The binder covered a surface of two helical stretches and the loop between them, on a DUF2695 domain-containing protein from Planctomycetota. The helices presented charged side chains alongside aromatic and methionine residues, and the loop offered further hydrophobic groups. The binder was a nanobody. All structures and outcomes described here came from a prediction model, and no binding was measured.

Target sequence: MSDPKADARAKLGLSADQFKSLRAFLDGSSFKIKPVCDHSHTRTEEWAGRMGLDMEALVDVLKSMGGACDCKVLAQVTPDKFGW

Starting nanobody, numbered sequentially along the chain: QVQLVESGGGSVQAGGSLRLSCAASGSISGIDMMGWFRQAPGKEREGVAALTTRSGTTYYANSVKGRFTVSLDNAKNTVYLQMNSLKPEDTALYYCAAKELLISRDGSFSEKDYWGQGTQVTVSA

The predicted pose of the binder on its target:
């Protein structure tokens, strides 16, 4: 019997702390100006590059979880999906 | 270790334009975001416009969207704020700000903020 949240964590391939870091990086609240969605993964790819991760692989996983762009990653790929 | 120097403020009549400049110097390679804040007397400081230095994603407050444009000249390490269709309510002290985002592979995340001295923009009716 599989654990859906454990399966999701395994697919994501990030630690809880790395995932928290991605979400903080995508969140524009640091200047109190909400990011305008450009329907791309530009910020996710920038984060992945700085982390030394395969950015295409990460983006593909995030898309499969509803993260069709940076704004959808924040809205749809939420900690509760992973039990975090 | 980052210095930000603003220029370009001044007085203009409503409907006019101004361009603010913010030259960055020092250890600037780590800067992730640069942008503009403003504070009018008796009001809280508010974010106006910002951009990410590596990817060029821009952010605008609703009150300025369509009228202001933020841009970056990487060769000069200078961020600009082009302000068009100025209104009296745009009158404020405008600050340049920069943010360094410190991330590591283990997920550690922290921020460091740098601020300029501010430049006054006054828009008369």
């Amino acid at each position: 019997m599989s654990d859906p949240k454990a399966d999701a964590r395994a697919k994501l391939g990030l630690s809880a702390d790395q995932f928290k870091s991605l979400r903080a990086f995508l969140d524009g609240s640091s200047f109190k100006i909400k990011p305008v969605c450009d329907h791309s993964h530009t910020r996710t790819e920038e984060w992945a590059g700085r982390m030394g991760l395969d950015m295409e692989a990460l983006v593909d996983v995030l898309k499969s979880m509803g993260g069709a762009c940076d704004c959808k990653v924040l809205a749809q790929v939420t900690p509760d999906k992973f039990g975090w | 270790q980052v210095q930000l120097v603003e220029s370009g403020g001044g007085s203009v009549q409503a409907g006019g334009s101004l361009r603010l400049s913010c030259a960055a110097s020092g250890s600037i390679s780590g800067i992730d975001m640069m942008g503009w804040f403003r504070q009018a007397p008796g009001k809280e400081r508010e974010g106006v416009a910002a951009l990410t230095t590596r990817s060029g994603t821009t952010y605008y407050a609703n009150s300025v969207k369509g009228r202001f444009t933020v841009s970056l000249d990487n060769a000069k390490n200078t961020v600009y704020l082009q302000m068009n269709s100025l209104k009296p309510e745009d009158t404020a002290l405008y600050y340049c700000a920069a943010k360094e985002l410190l991330i590591s592979r283990d997920g550690s995340f922290s921020e460091k903020d740098y601020w300029g001295q501010g430049t006054q923009v006054t828009v008369s009716a």

At the start, the binder's Met33, Phe37, Ala50, Ala97 and Lys99 surrounded Phe31 in the target loop. Binder CDR3 lay across both helices, reaching target Ser21, Ala24, Phe25, Arg50 and Met51, while CDR1 and CDR2 met the target's charged Arg43, Glu46 and Arg50. Each variant was made from the best design so far and compared with it.

Arg105Leu, in CDR3, left predicted binding essentially unchanged. Leucine kept the backbone hydrogen bond to target Gln18 and the contact with target Met51, but lost arginine's hydrogen bond to the Met51 backbone. That bond apparently contributed little. The starting design was retained.

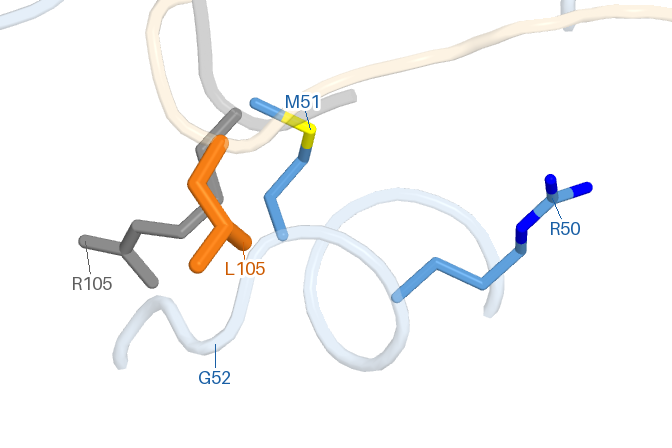
Arg105Leu near target Arg50, Met51 and Gly52, with the old side chain in gray, the new one in orange and target residues in blue. Only one of the repeated predictions is pictured each time, with dashes for its possible hydrogen bonds; the discussion ignores those that don't recur across predictions.

A variant combining Asp32Glu in CDR1 and Ile103Gln in CDR3 was predicted to bind far worse. Binder Asp32 had formed salt bridges with target Arg43 and Arg50, and binder Ile103 had rested against target Arg50 and Met51. The model could not place the variant reliably. Either the longer acid or the loss of a hydrophobic side chain might have been responsible, and both changes were dropped.

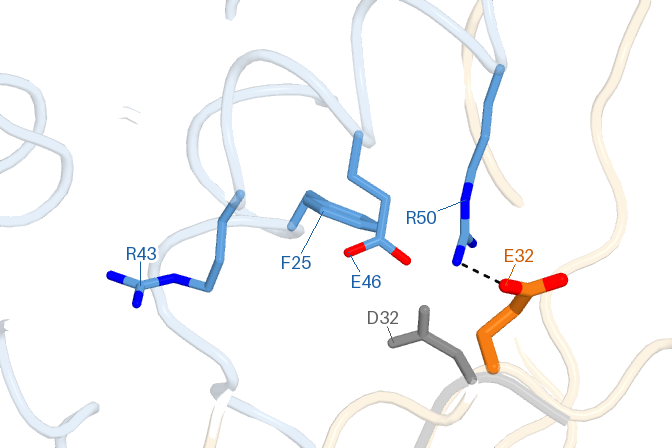
Asp32Glu with target Phe25, Arg43, Glu46 and Arg50.

With Arg54Tyr in CDR2 and Ile103His in CDR3, the nanobody was much less likely to bind, by the model. Binder Arg54 had lain against target Glu46, close to the like charge of target Arg50. Tyrosine removed that positive charge, while histidine put a polar ring in place of isoleucine's hydrocarbon. No dependable arrangement emerged to show which mattered, and neither was kept.

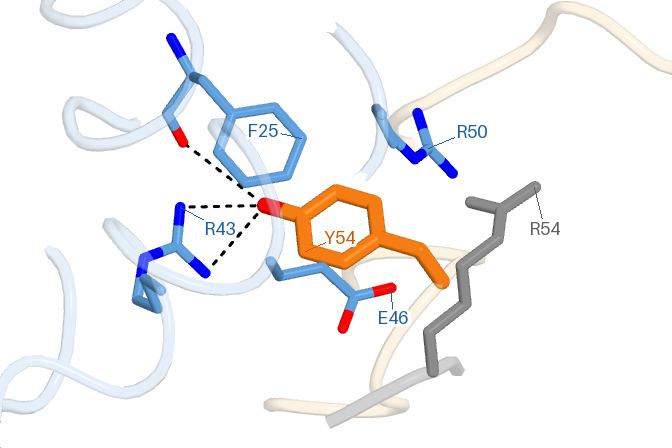
Arg54Tyr with target Phe25, Arg43, Glu46 and Arg50.

Met34Asp in CDR1, together with Tyr59Ile in CDR2, reduced predicted binding. Binder Met34 had only grazed target Phe31, whereas binder Tyr59 had covered Ile33, Lys34 and Pro35 of the target loop. The variant's placement was uncertain. Binder position 34 usually points into a nanobody's core, so a charge there might have disturbed the fold, though losing the tyrosine ring was another possible cause. The pair was set aside.

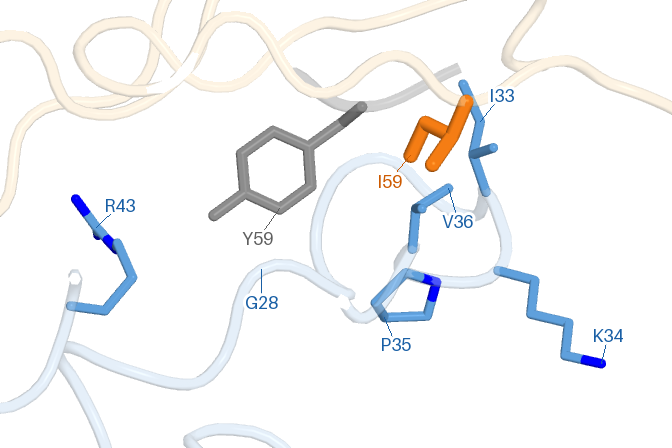
Tyr59Ile beside target Ile33, Lys34, Pro35 and Val36.

Ala97Pro, at the base of CDR3, was predicted to bind about as well as the starting design. Proline touched target Phe31 as alanine had, and its ring seemed to be accommodated without benefit. Alanine stayed.

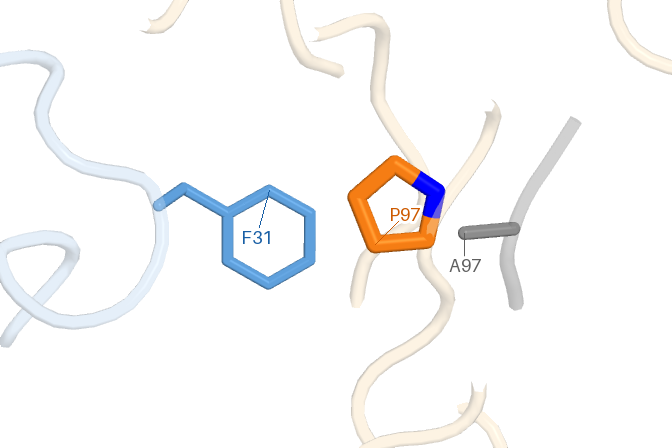
Ala97Pro beside target Phe31.

Leu101Phe, in CDR3, increased predicted affinity. Phenylalanine preserved the contact with target Phe25 and the backbone hydrogen bond to target Arg50, and binder Phe109 now also reached Phe25. Binder Asp32 lost its salt bridge to target Arg43, and binder Arg54 its contact with target Glu46. A fuller aromatic cluster around Phe25 plausibly outweighed those losses. This variant became the best design so far.

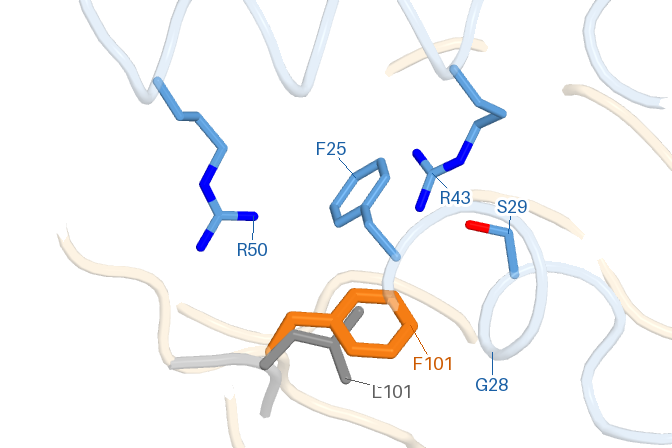
Leu101Phe with target Phe25, Arg43 and Arg50.

The CDR3 variant Gly107Ser was predicted to bind more weakly. Glycine had skimmed target Asp17, Gln18, Ser21 and Met51, and serine pressed against Asp17 and Gln18. Binder Ile103 gained contact with target Met51, but the backbone hydrogen bond from binder Arg105 to target Gln18 disappeared. Even a small side chain may have displaced this turn, so glycine was retained.

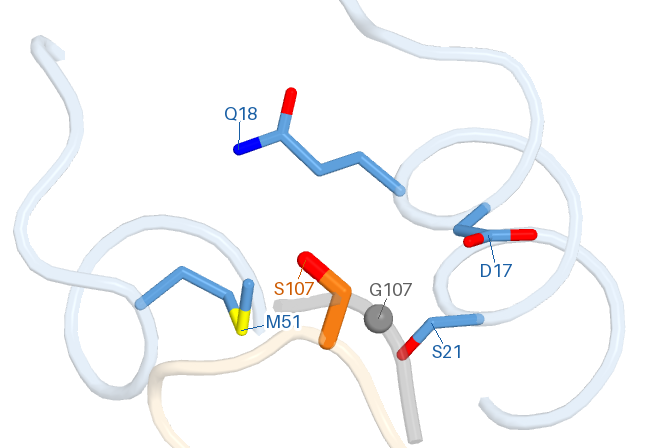
Gly107Ser among target Asp17, Gln18, Ser21 and Met51.

When Asp32Glu was paired with Ile103Thr, predicted affinity decreased sharply. In the best design so far, binder Asp32 formed a salt bridge with target Arg50 near the like charge of target Glu46, and binder Ile103 touched target Phe25 and Arg50. The variant gave no trustworthy complex and was discarded. The smaller, more polar threonine may have suited this patch poorly, but its effect could not be separated from that of glutamate.

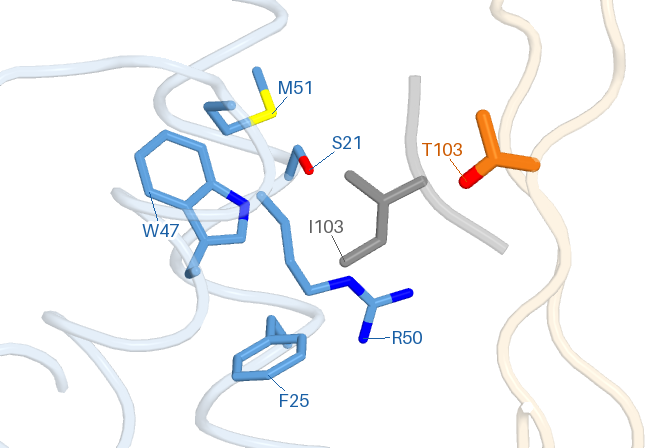
Ile103Thr, laid onto the earlier design's pose, with target Phe25, Trp47, Arg50 and Met51.

Predicted binding was about the same after Arg105Ile, which was not adopted. Both residues made a backbone hydrogen bond to target Gln18 and leaned on target Met51. As with leucine earlier, this suggested that the position worked through its backbone and nonpolar atoms, with little need for charge.

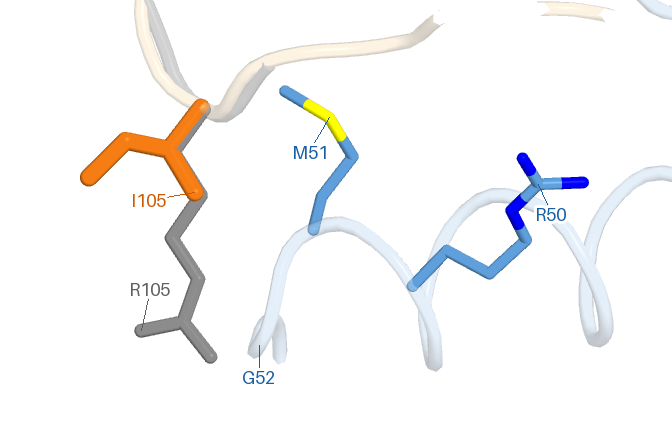
Arg105Ile near target Arg50, Met51 and Gly52.

Ala97Leu made no appreciable difference to predicted affinity. The larger side chain still met target Phe31 and found no new partner, so the extra hydrocarbon appeared to add little. The change was not carried forward.

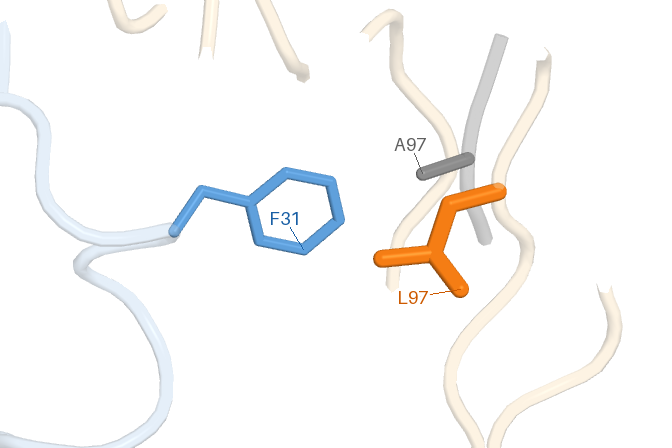
Ala97Leu beside target Phe31.

Ala97Ser left predicted binding unchanged, and alanine again remained. Serine also contacted target Phe31. With alanine, proline, leucine and serine performing alike, this binder position seemed tolerant of both size and modest polarity.

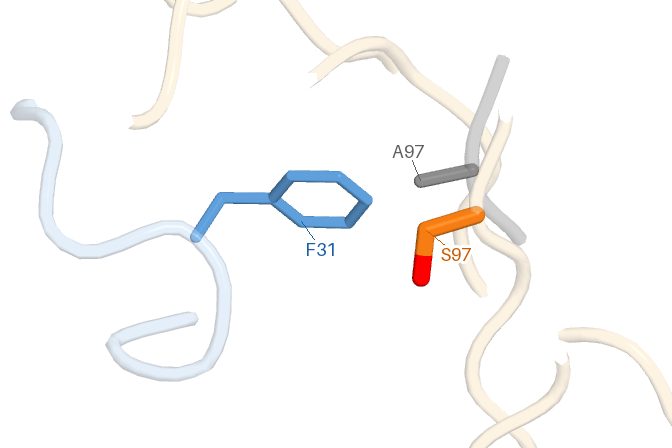
Ala97Ser beside target Phe31.

With Phe109Ser in CDR3, the binder was predicted to bind worse. The ring had spanned target Ser21, Ala24 and Phe25, whereas serine scarcely reached Ser21. Binder Phe101 picked up target Ala24 and binder Ile103 picked up target Met51, but these contacts apparently could not replace the ring's coverage of the helix. Phenylalanine was kept.

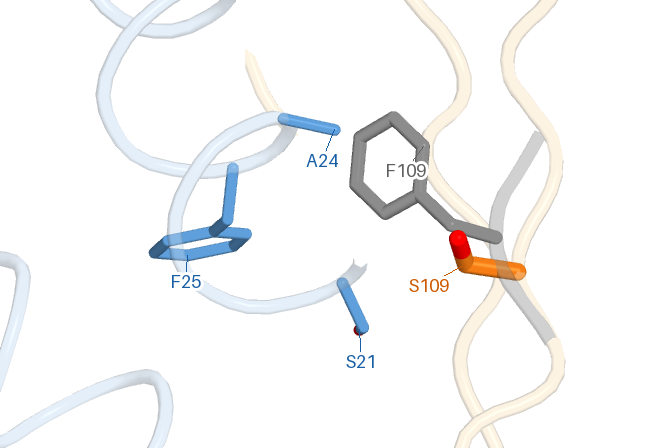
Phe109Ser with target Ser21, Ala24 and Phe25.

The CDR3 variant Lys99Arg was predicted to bind more tightly. Lysine had lain against target Phe31, while arginine hydrogen-bonded to the backbone of target Ala24, Phe25 and Asp27. A guanidinium group can donate to several carbonyls at the end of a helix, which probably outweighed its closeness to the positive target Arg43. Binder Asp32 switched its salt bridge from target Arg50 to Arg43 and was no longer close to target Glu46. Binder Phe101 gained target Ala24, and binder Ile103 exchanged target Phe25 for Met51. The change joined Leu101Phe in the best design so far.

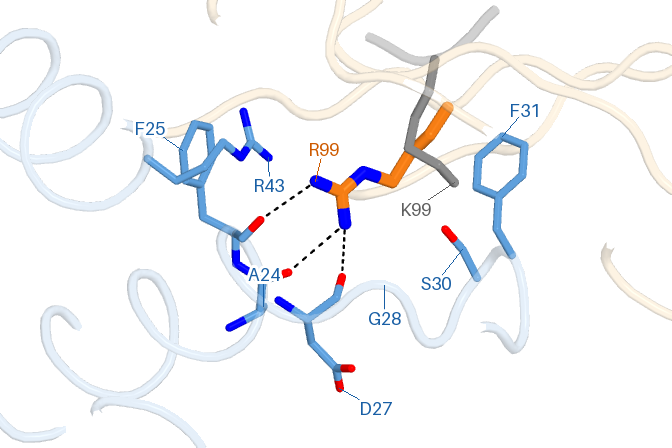
Lys99Arg with target Ala24, Phe25, Asp27, Phe31 and Arg43.

Thr58Trp, in CDR2, left predicted affinity about where it was. Either residue hydrogen-bonded to target Val36 backbone to backbone, which likely explained why the side chain mattered so little. Threonine stayed.

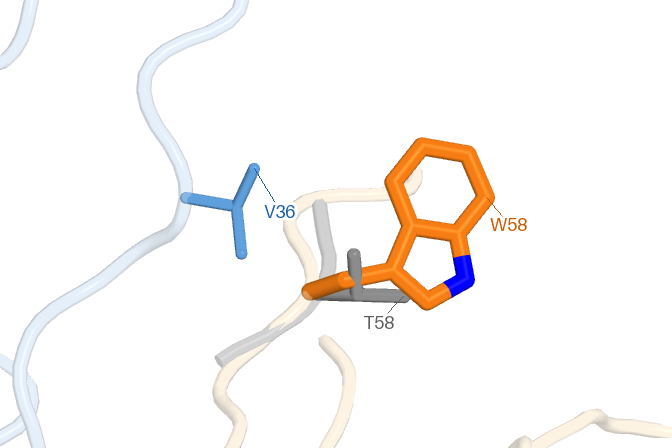
Thr58Trp beside target Val36.

Ser55Tyr, also in CDR2, was about equally likely to bind, by the model. Serine's hydrogen bond to target Glu46 gave way to tyrosine lying against that residue, and binder Asp113 gained a hydrogen bond to target Ser30. The gains and the loss may have cancelled, and the change was not taken up.

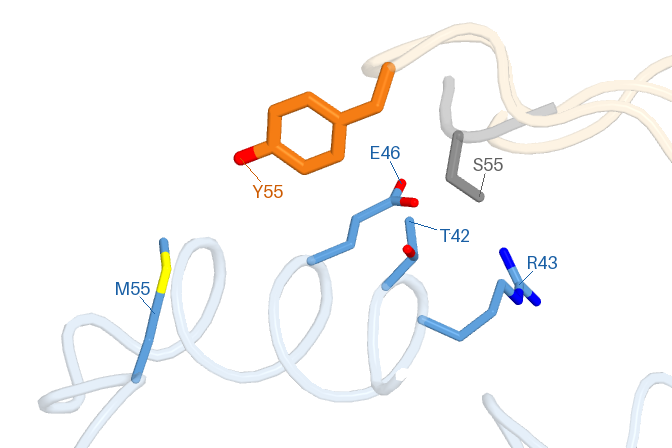
Ser55Tyr with target Thr42, Arg43 and Glu46.

Arg54Tyr on its own reduced predicted binding. Tyrosine still touched target Glu46 and removed the like-charge pairing with target Arg50, but binder Ser55 lost its hydrogen bond to Glu46. Because that bond had also gone in Ser55Tyr without net cost, losing arginine's attraction to the glutamate may have contributed. Arginine was retained.

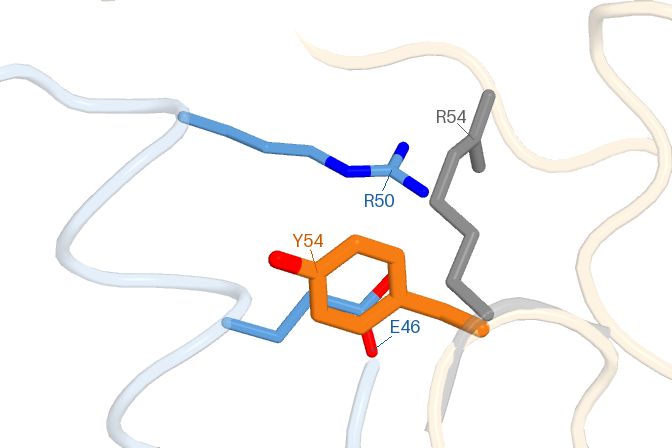
Arg54Tyr with target Glu46 and Arg50.

Combining Met34Asn with Tyr59Glu greatly decreased predicted affinity. Binder Met34 had been at the fringe of target Phe31, and binder Tyr59 had lain along target Ile33, Lys34 and Pro35. The variant could not be positioned with confidence, so its contacts offered no explanation. More polar residues might have weakened the binder's core, its hold on the loop, or both. Neither change was kept.

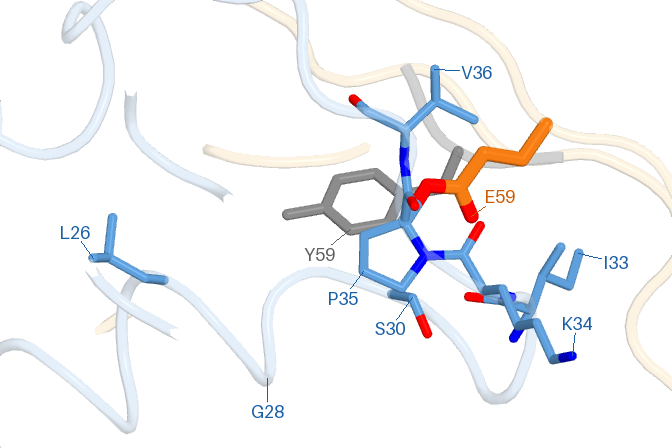
Tyr59Glu near target Ile33, Lys34, Pro35 and Val36.

Thr57Ile in CDR2, made with Asp113Asn in CDR3, improved predicted binding. Threonine had contacted target Arg43, and isoleucine extended this to target Val36, Cys37, Asp38 and Thr42. Aspartate had only brushed target Ser30, whereas asparagine hydrogen-bonded to its backbone and met target Phe31. Binder Met33 gained target Ile33 and Val36, and binder Phe37 gained target Ile33. Binder Ala50 and Tyr59 lost target Phe31 and Pro35, respectively, and binder Ser55 lost its hydrogen bond to target Glu46. A closer fit along the loop was a likely reason for the gain, although neither change was tested alone. Both were kept.

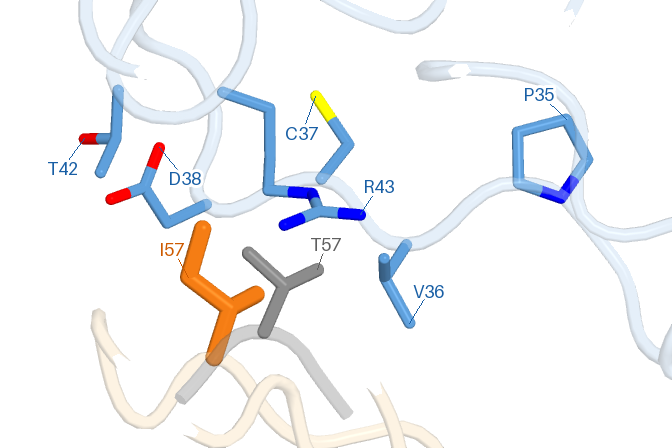
Thr57Ile with target Val36, Cys37, Asp38, Thr42 and Arg43.

The best design overall carried Thr57Ile, Lys99Arg, Leu101Phe and Asp113Asn. It was predicted to bind far better than the starting nanobody, and its interface was modelled with confidence.

Final sequence: QVQLVESGGGSVQAGGSLRLSCAASGSISGIDMMGWFRQAPGKEREGVAALTTRSGITYYANSVKGRFTVSLDNAKNTVYLQMNSLKPEDTALYYCAAREFLISRDGSFSEKNYWGQGTQVTVSA

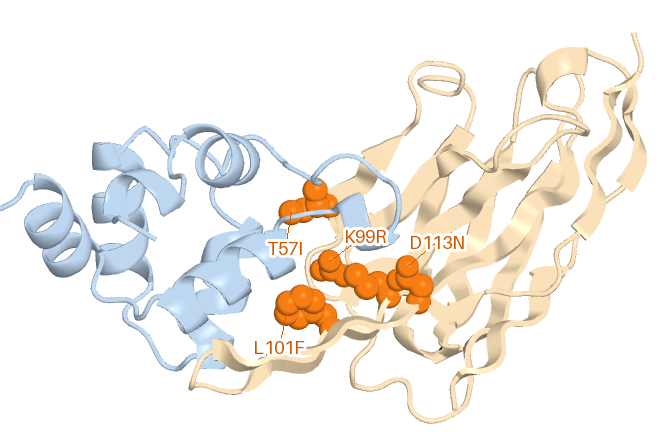
The whole final complex, with the target in pale blue, the binder in pale orange and side chains that differ from the start as orange spheres.

Against this target, the predictions favored aromatic side chains at binder positions 101 and 109, covering the helix around target Ser21, Ala24 and Phe25, and arginine at binder 99 to engage the backbone at that helix's end. Along the target loop, they favored a branched hydrophobic residue at binder 57 together with a neutral amide at 113, with binder Met33 and Phe37 against target Phe31 and Ile33. Glycine was preferred to serine at binder 107, and arginine to tyrosine at 54, beside target Glu46. Binder positions 55, 58, 97 and 105 accepted the substitutions tried without predicted gain.

The predictions disfavored shrinking binder Phe109 or crowding the turn at 107. They also disfavored every variant that made binder Ile103 polar, lengthened Asp32, or replaced Met34 and Tyr59. Those changes came only in pairs, so the cautious choice was to keep the binder's Met34 and Tyr59, a short acid at 32 facing target Arg43, and a hydrophobic side chain at 103 against target Trp47 and Met51.